The binder, an antibody Fv, covered a surface formed by a lysine-bearing loop, the neighboring strands and a short helix. This surface belonged to a transcription elongation factor GreA/GreB C-terminal domain-containing protein from Candidatus Buchananbacteria. All structures and binding outcomes here were computed predictions, with no experimental affinity data behind them.

Target sequence: MFNKSNKINIGDKVLVVVNGEAQELEIVDSPVGDPKKSKISFLTPLAQAILGKGYPSRVTVKLPNGNNLECQLIKPILT

Starting design: VH: EVQLVQSGPELKKPGASVKVSCKASGYTFTDDPMNWVRQAPGQGLEWMGWINPDTGKTTYADDFKGRFVFSLDTSVSTAYLQISSLKAEDTAVYYCERDSRSSNWGQGTLVTVSS VL: DIQVTQSPSSLSASVGDRVTITCITSTDTIWKINWYQQKPGKVPKLLISGTSVLQPGVPSRFSGSGSGTDFTLTISSLQPEDVATYYCLQKGQRFDTFGQGTKVEIK

A model of the two together, with the target as the first chain:
């Protein structure tokens, strides 16, 4: 399947920087992620903030407790 | 039904070694990480680290780098914890735990180290 | 290195009381918290995964919430069978970290 979108979707693998640490993450459609497999639930505040964004970009994730989390979207991870 | 069956209790002297086994059944062994968890008598749970049963890669918490070695034998779906140069403070119950959404625990293996 | 602090370390409450246990992580985390119950002489049992997802067979009086660094386990109406030590576990890509535990007693 050809995908012309430069936007993050569920199922995508991405390279991001969160709290100064680079991470490879896969966004999954489960309510529970799997950190040791680098799978983050689409329901998390981080996933919700980056879904639909393009590359590169900077996203501020607003957490329910009022704090902010800074995330830099670097590039897609291609298989 | 997922089961993790651990080897029986061990009584050891300081300086000896012990190898605890954890035999898994009821799921595809290579699908999920295997954690090891220590609980000294009357104390809380300590996460020791994990082994990736698909790649064999190990990760140890800082306090468990050195004398603690995780390994596995995928042909018999079994994970192992080996502790060398045993010390009295190694006396504890050692659990294997399948790192999955359902979280399955072995029954624990008491290792007692005394002179 | 992530530190996880549970509070209180112990509590005593009456049957029917609302009980809240707090788990604070040392840094903001993108990963979720598990909660475990360990009854005296028993192996630990997962109650809640992903901060708020109740495991099958766990009574609905248990609930979890939180994000960032602040997480809670709530027992809406404490029952005698809830006497146990409760642990939060902060999950990570490489490392997990247990809180020190909260011992819950009746009376």
């Amino acid at each position: 399947m050809f995908n012309k979108s430069n936007k993050i979707n569920i199922g995508d693998k991405v390279l991001v920087v969160v709290n100064g640490e680079a991470q490879e993450l896969e966004i999954v459609d489960s309510p529970v992620g799997d950190p040791k497999k680098s799978k983050i639930s689409f329901l998390t505040p981080l996933a919700q903030a980056i879904l639909g964004k393009g590359y590169p970009s900077r996203v501020t994730v607003k957490l329910p407790n009022g704090n902010n989390l800074e995330c830099q979207l670097i590039k897609p991870i291609l298989t | 039904e997922v089961q993790l069956v651990q080897s029986g209790p061990e009584l050891k002297k300081p300086g000896a070694s012990v190898k605890v086994s954890c035999k898994a059944s009821g799921y595809t062994f290579t699908d999920d990480p295997m954690n090891w968890v220590r609980q000294a008598p009357g104390q809380g749970l300590e996460w020791m680290g994990w082994i990736n049963p698909d790649t064999g890669k190990t990760t140890y918490a800082d306090d468990f780098k050195g004398r603690f070695v995780f390994s596995l034998d995928t042909s018999v779906s079994t994970a192992y914890l080996q502790i060398s140069s045993l010390k009295a403070e190694d006396t504890a119950v050692y659990y294997c735990e399948r790192d999955s959404r359902s979280s399955n625990w072995g029954q624990g293996t008491l290792v007692t180290v005394s002179s | 290195d992530i530190q996880v602090t549970q509070s209180p370390s112990s509590l005593s409450a009456s049957v029917g009381d609302r009980v809240t246990i707090t788990c604070i992580t040392s840094t903001d985390t993108i990963w979720k918290i598990n909660w475990y119950q360990q009854k005296p002489g028993k192996v630990p049992k997962l109650l809640i995964s992903g901060t708020s997802v109740l495991q099958p067979g766990v009574p609905s009086r248990f609930s979890g919430s939180g994000s960032g660094t602040d997480f809670t386990l709530t027992i809406s109406s404490l029952q005698p069978e809830d006497v146990a030590t409760y642990y939060c576990l902060q999950k990570g890509q490489r490392f997990d970290t247990f809180g020190q535990g909260t011992k819950v007693e009746i009376k």

Binder residues carry the prefix H: (heavy chain) or L: (light chain), and target residues carry none. Numbering is sequential along each chain. Each trial was compared with the parent, the best design up to that point.

In trial 1, the binder bearing L:W31F was predicted to underperform the parent. In CDR-L1, L:Trp31 had packed against Leu25, Pro35, Ser38, Lys39 and Ile40, whereas the phenylalanine variant gave no reliable model of the complex. The smaller ring probably could not span the surface that the indole had covered.

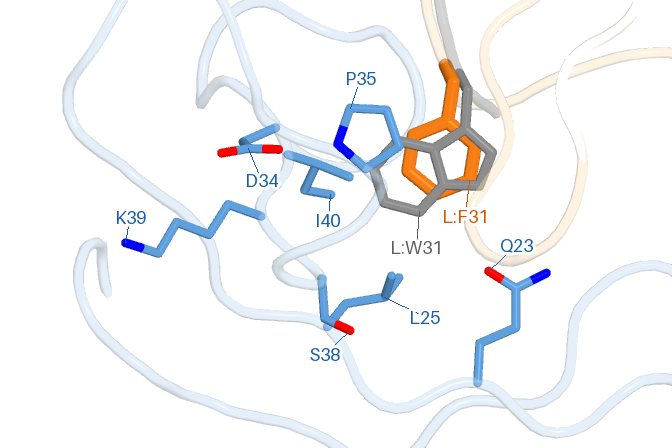
L:W31F near Leu25, Pro35 and Ile40, with the old side chain gray, the new one orange and target residues blue. Here and below, any dashes link polar atoms that lie close in one sampled model; only those that persist from model to model count as bonds in the text.

In trial 2, L:I30V was predicted to be neutral for binding and was not retained. The CDR-L1 isoleucine had rested on Leu25 and Leu46. Valine, one carbon shorter, kept only Leu46, and the binder shifted on the target. A compact aliphatic side chain appeared sufficient here.

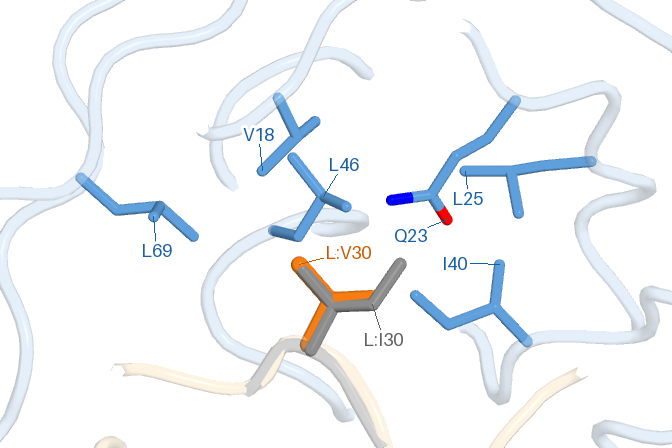
L:I30V with Leu25, Ile40 and Leu46.

The predicted result of trial 3, L:G92N, was in a word better, and this variant became the parent. Asparagine preserved the backbone hydrogen bond from this CDR-L3 position to Lys36. Elsewhere, L:Lys91 came to pack on Pro35, while H:Asp99 lost its salt bridge to Lys36. Replacing a flexible glycine may have steadied the loop, although the contacts alone did not account for the gain.

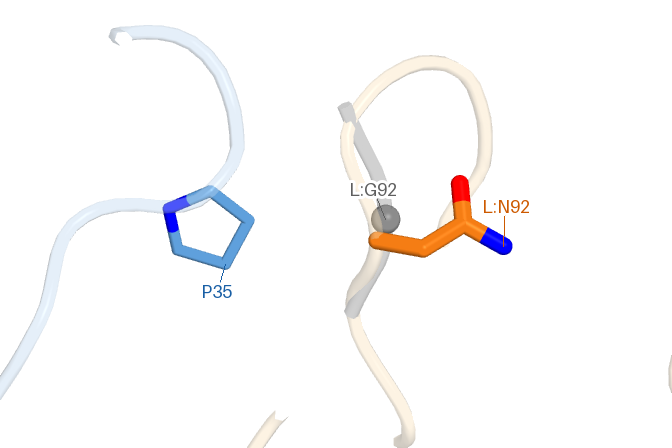
L:G92N with Pro35.

In trial 4, the binder bearing H:D32L was predicted to fall far short of the parent. H:Asp32, in CDR-H1, had formed a salt bridge with Lys37, and with leucine the complex could not be modelled with confidence. Leucine is similar in size but cannot pair with a lysine's charge, which suggested that the carboxylate helped anchor the heavy chain.

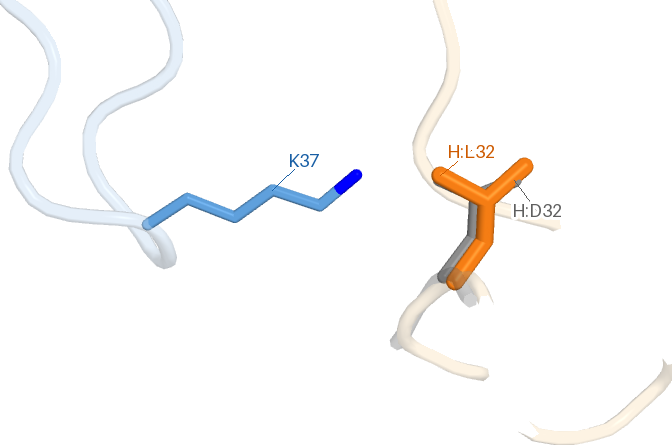
H:D32L laid onto the parent's pose, with Lys37.

In trial 5, H:M34I was computed to be neutral for binding and was set aside. Neither methionine nor isoleucine at this CDR-H1 position contacted the target consistently, and the exchange of one hydrophobic side chain for another was apparently tolerated.

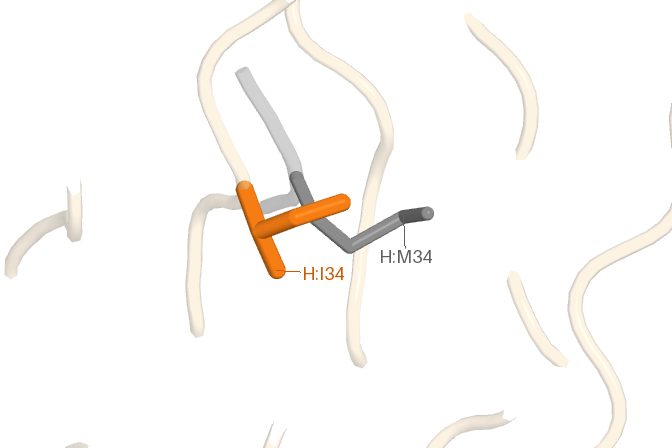
H:M34I, with no target residue close enough to be drawn.

Trial 6 combined L:W31Y, L:K91D and L:R94W, and its predicted outcome was much worse. No dependable pose emerged. In the parent, L:Trp31 had covered the patch around Leu25 and Ile40, while in CDR-L3, L:Lys91 had packed on Pro35 and L:Arg94 had grazed Lys36. Aspartate might have been expected to relieve the repulsion between L:Lys91 and Lys36, but any such benefit was hidden. Loss of the tryptophan was a plausible cause given trial 1, although the mutations were not separated.

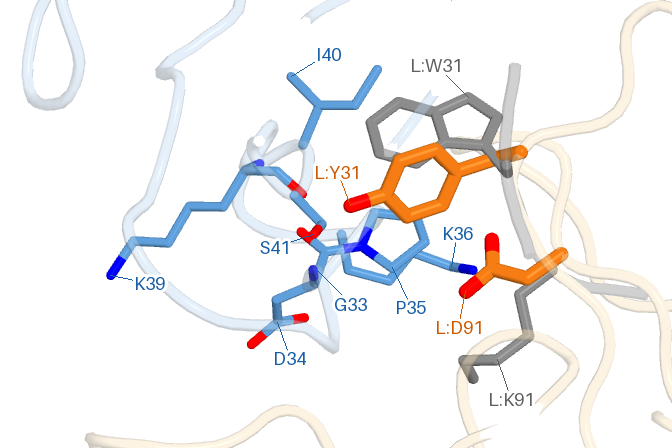
L:W31Y and L:K91D laid onto the parent's pose, with Asp34, Pro35, Lys36 and Ile40.

In trial 7, the binder bearing H:S102Y, L:D28F and L:K32H was predicted to outperform the parent by a wide margin, and all three mutations were carried forward. In CDR-L1, L:Asp28 had packed on Leu63 and Asn67 and hydrogen-bonded to Asn65 and Asn67. Phenylalanine exchanged these contacts for nonpolar packing on Leu63 and Leu69. In the same loop, L:Lys32 had only brushed Thr44, whereas histidine lay against Gly33 and Pro35, a surface suited to a flat ring.

In CDR-H3, H:Tyr102 made no persistent target contact, like the serine before it, but the adjacent H:Arg101 regained the packing on Val32 seen in the starting design. This trial could not assign the improvement to any one mutation.

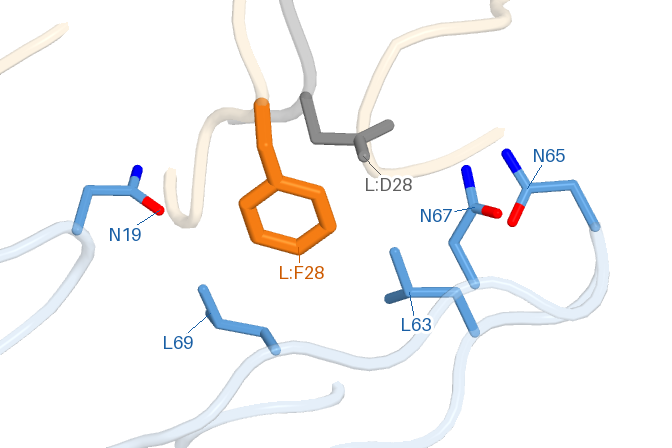
L:D28F with Leu63, Asn65, Asn67 and Leu69.

In trial 8, H:D99W was predicted to be unfavorable for binding. This CDR-H3 aspartate had sat near the like-charged Asp34, and tryptophan replaced that pairing with packing on Val32. H:Asp32 also moved away from Asp34, but L:Ile30 lost contact with Ile40. The bulky ring may have disturbed the overall fit, and it also removed an acid capable of pairing with Lys36.

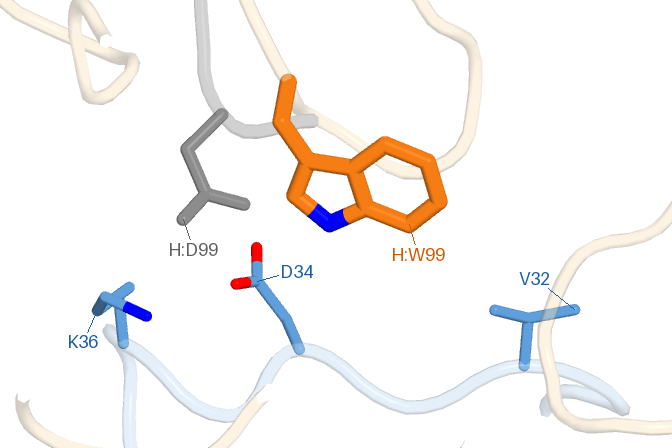
H:D99W with Val32, Asp34 and Lys36.

Trial 9, L:Q93D, could be summed up as neutral in the prediction, and the parent stood. The CDR-L3 glutamine had hydrogen-bonded to Ser38 and the backbone of Glu24, while the shorter aspartate only skimmed Gln23, Pro35 and Lys36. H:Arg101 gained packing on Pro31, and L:Ile30 lost it on Ile40. The hydrogen bonds seemed to have contributed little net benefit.

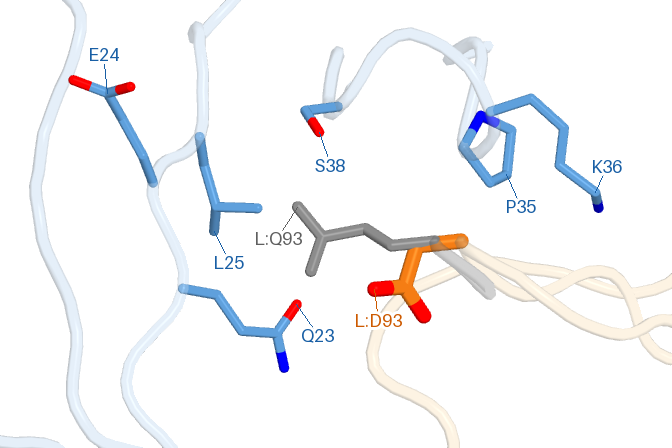
L:Q93D with Gln23, Glu24, Lys36 and Ser38.

In trial 10, the binder bearing L:Q93G was predicted to perform like the parent and was not kept. Glycine gave up the same hydrogen bonds and made only marginal contact with Pro35 and Lys36, while L:His32 lost its packing on Gly33. Even complete removal of the side chain was thus tolerated.

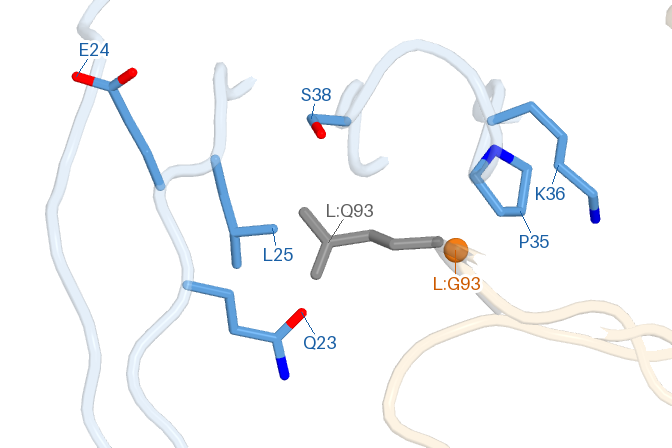
L:Q93G with Glu24, Pro35, Lys36 and Ser38.

In trial 11, L:S49T was computed to be neutral for binding and was dropped. At this framework position beside CDR-L2, the added methyl group turned a glancing contact with Val32 into packing. The extra nonpolar surface was presumably too small to matter.

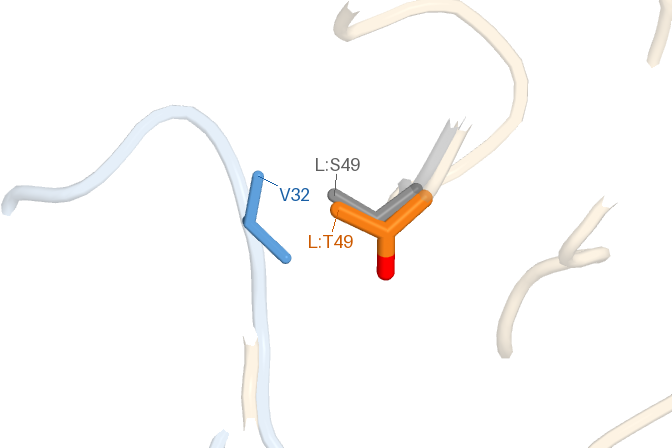
L:S49T with Val32.

In a word, trial 12, L:Q93R, was predicted to be neutral, leaving the parent unchanged. Arginine replaced the glutamine's hydrogen bonds with light contacts along Gln23, Glu24, Pro35, Lys36 and Ser38, and H:Asp99 recovered its salt bridge to Lys36. Acidic, basic and absent side chains had all fared alike, suggesting that this position contributed little, perhaps because water could replace its polar contacts.

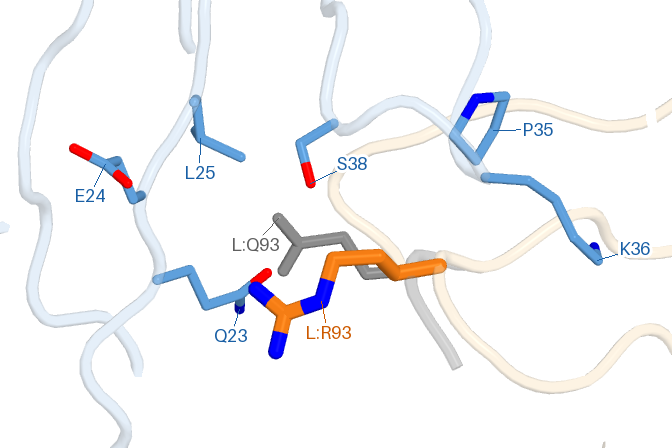
L:Q93R with Gln23, Glu24, Lys36 and Ser38.

In trial 13, the binder bearing L:I30L, L:W31S and L:D96R was predicted to underperform the parent severely. It could not be placed reliably on the target. In the parent, L:Ile30 had packed on Ile40 and Leu46, L:Trp31 had covered its broad patch, and L:Asp96 in CDR-L3 had formed a salt bridge with Lys36. Serine removed most of the tryptophan's surface, and arginine put a positive charge where the lysine's partner had been. Either could have been damaging, and the effect of the leucine remained unknown.

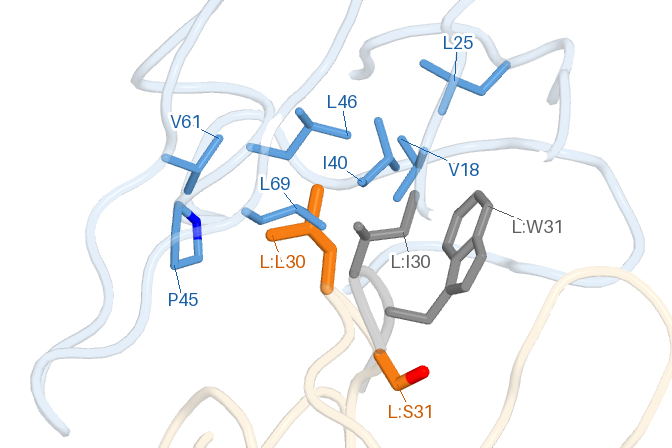
L:I30L and L:W31S laid onto the parent's pose, with Leu25, Ile40 and Leu46.

In trial 14, L:D96E was predicted to be unfavorable for binding. Glutamate kept the salt bridge to Lys36, H:Asp99 formed one as well, and L:Gln93 packed on Pro35. Both H:Asp32 and H:Asp99 drew away from Asp34, but H:Arg101 lost its packing on Val32. These mostly attractive changes did not explain the decline. The additional methylene may have altered how the target loop sat between the two chains.

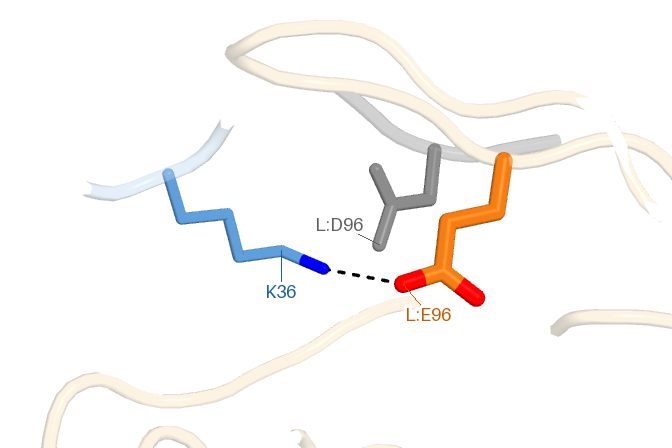
L:D96E with Lys36.

The computed verdict on trial 15, the reversion L:F28D, was neutral, and phenylalanine stayed in the parent. Its packing on Leu63 and Leu69 gave way to faint aspartate contacts with Asn19, Leu63, Asn67 and Leu69, without the original hydrogen bonds. Because the ring was dispensable, the gain in trial 7 more likely came from L:K32H, H:S102Y or both.

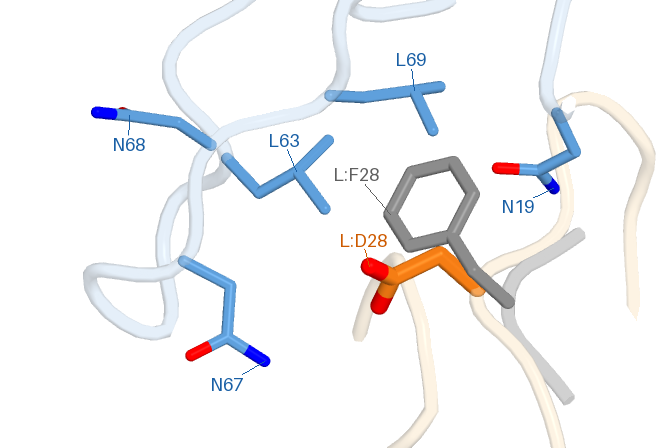
L:F28D with Asn19, Leu63, Asn67 and Leu69.

In trial 16, the binder bearing L:I30Y was predicted to do worse than the parent. Isoleucine had packed on Ile40 and Leu46. Tyrosine kept Leu46, lost Ile40, reached Val18 and Gln23, and hydrogen-bonded to Gln23. Since valine had been tolerated earlier, this largely hydrophobic site appeared to suit a compact aliphatic group better than a large ring with a polar tip.

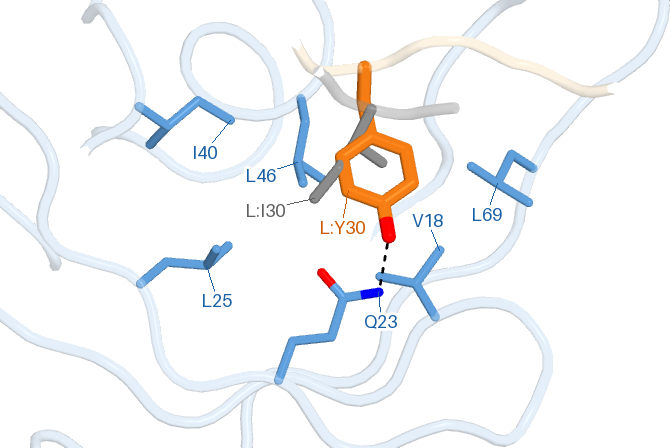
L:I30Y with Val18, Gln23, Ile40 and Leu46.

In trial 17, L:F95P was predicted to be strongly unfavorable for binding. The CDR-L3 phenylalanine had made only slight contact with Lys36, and proline made no lasting target contact. H:Pro33 lost its packing on Lys36, and H:Asp32 and H:Asp99 moved away from Asp34. These heavy-chain effects suggested a structural role, in which proline's restricted backbone or the missing aromatic ring distorted the site around Lys36.

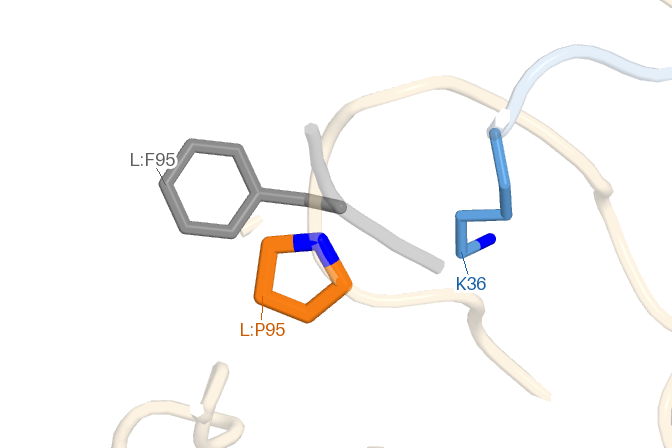
L:F95P with Lys36.

Trial 18, L:T29V, was in a word better by prediction, and the mutation was kept. Neither threonine nor valine at this CDR-L1 position engaged the target steadily, and the neighboring L:Ile30 lost its packing on Ile40, so the contacts did not explain the gain. Exchanging a hydroxyl for a methyl group may have improved the internal packing of the loop that presented L:Trp31.

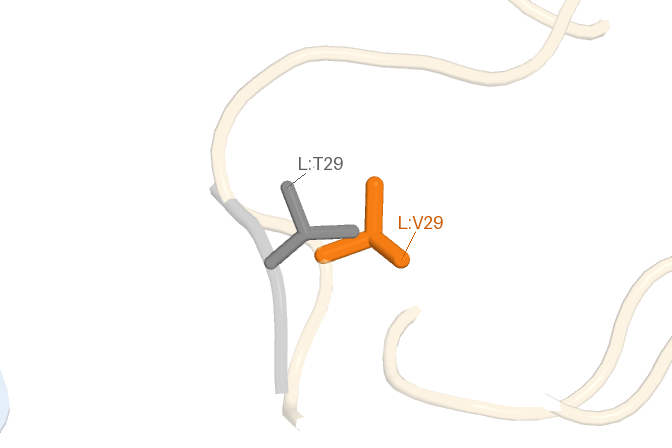
L:T29V, with no target residue close enough to be drawn.

The best design overall carried H:S102Y, L:D28F, L:T29V, L:K32H and L:G92N. It was predicted to bind far better than the starting design, and its interface was modelled with confidence.

Final design: VH: EVQLVQSGPELKKPGASVKVSCKASGYTFTDDPMNWVRQAPGQGLEWMGWINPDTGKTTYADDFKGRFVFSLDTSVSTAYLQISSLKAEDTAVYYCERDSRYSNWGQGTLVTVSS VL: DIQVTQSPSSLSASVGDRVTITCITSTFVIWHINWYQQKPGKVPKLLISGTSVLQPGVPSRFSGSGSGTDFTLTISSLQPEDVATYYCLQKNQRFDTFGQGTKVEIK

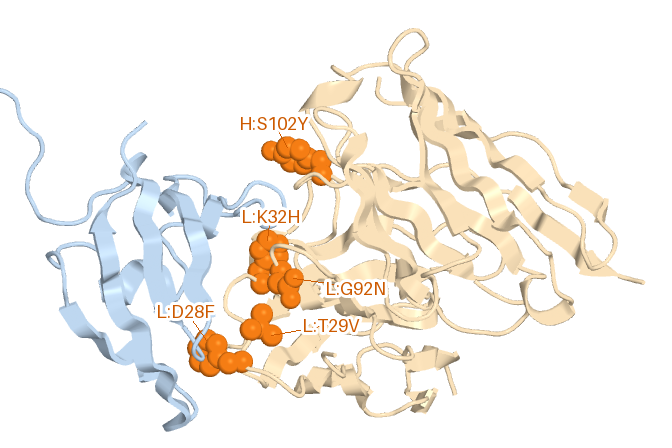
The final complex, with the target pale blue, the binder pale orange and side chains that differ from the start shown as orange spheres.

Overall, the predictions favored a binder that combined broad aromatic packing with acidic partners for the target's loop lysines. They favored tryptophan at L:31, over Leu25, Pro35 and Ser38 to Ile40, with a compact aliphatic residue beside it at L:30, which rested on Val18 in the final model. Lys37 was best met by aspartate at H:32, and Lys36 by aspartate at L:96, with packing from H:Pro33 and H:Trp50 and a backbone hydrogen bond from L:Asn92. Valine at L:29 and asparagine at L:92 each helped, probably indirectly, whereas histidine at L:32, against Gly33 and Pro35, and tyrosine at H:102 were supported only together. Positions L:28, L:49, L:93 and H:34 tolerated the substitutions tried.

The predictions disfavored shrinking L:Trp31, replacing H:Asp32 with a hydrophobic residue, lengthening L:Asp96, placing large aromatics at L:30 or H:99, and introducing proline at L:95. Added contacts alone were a poor guide to predicted binding on this surface.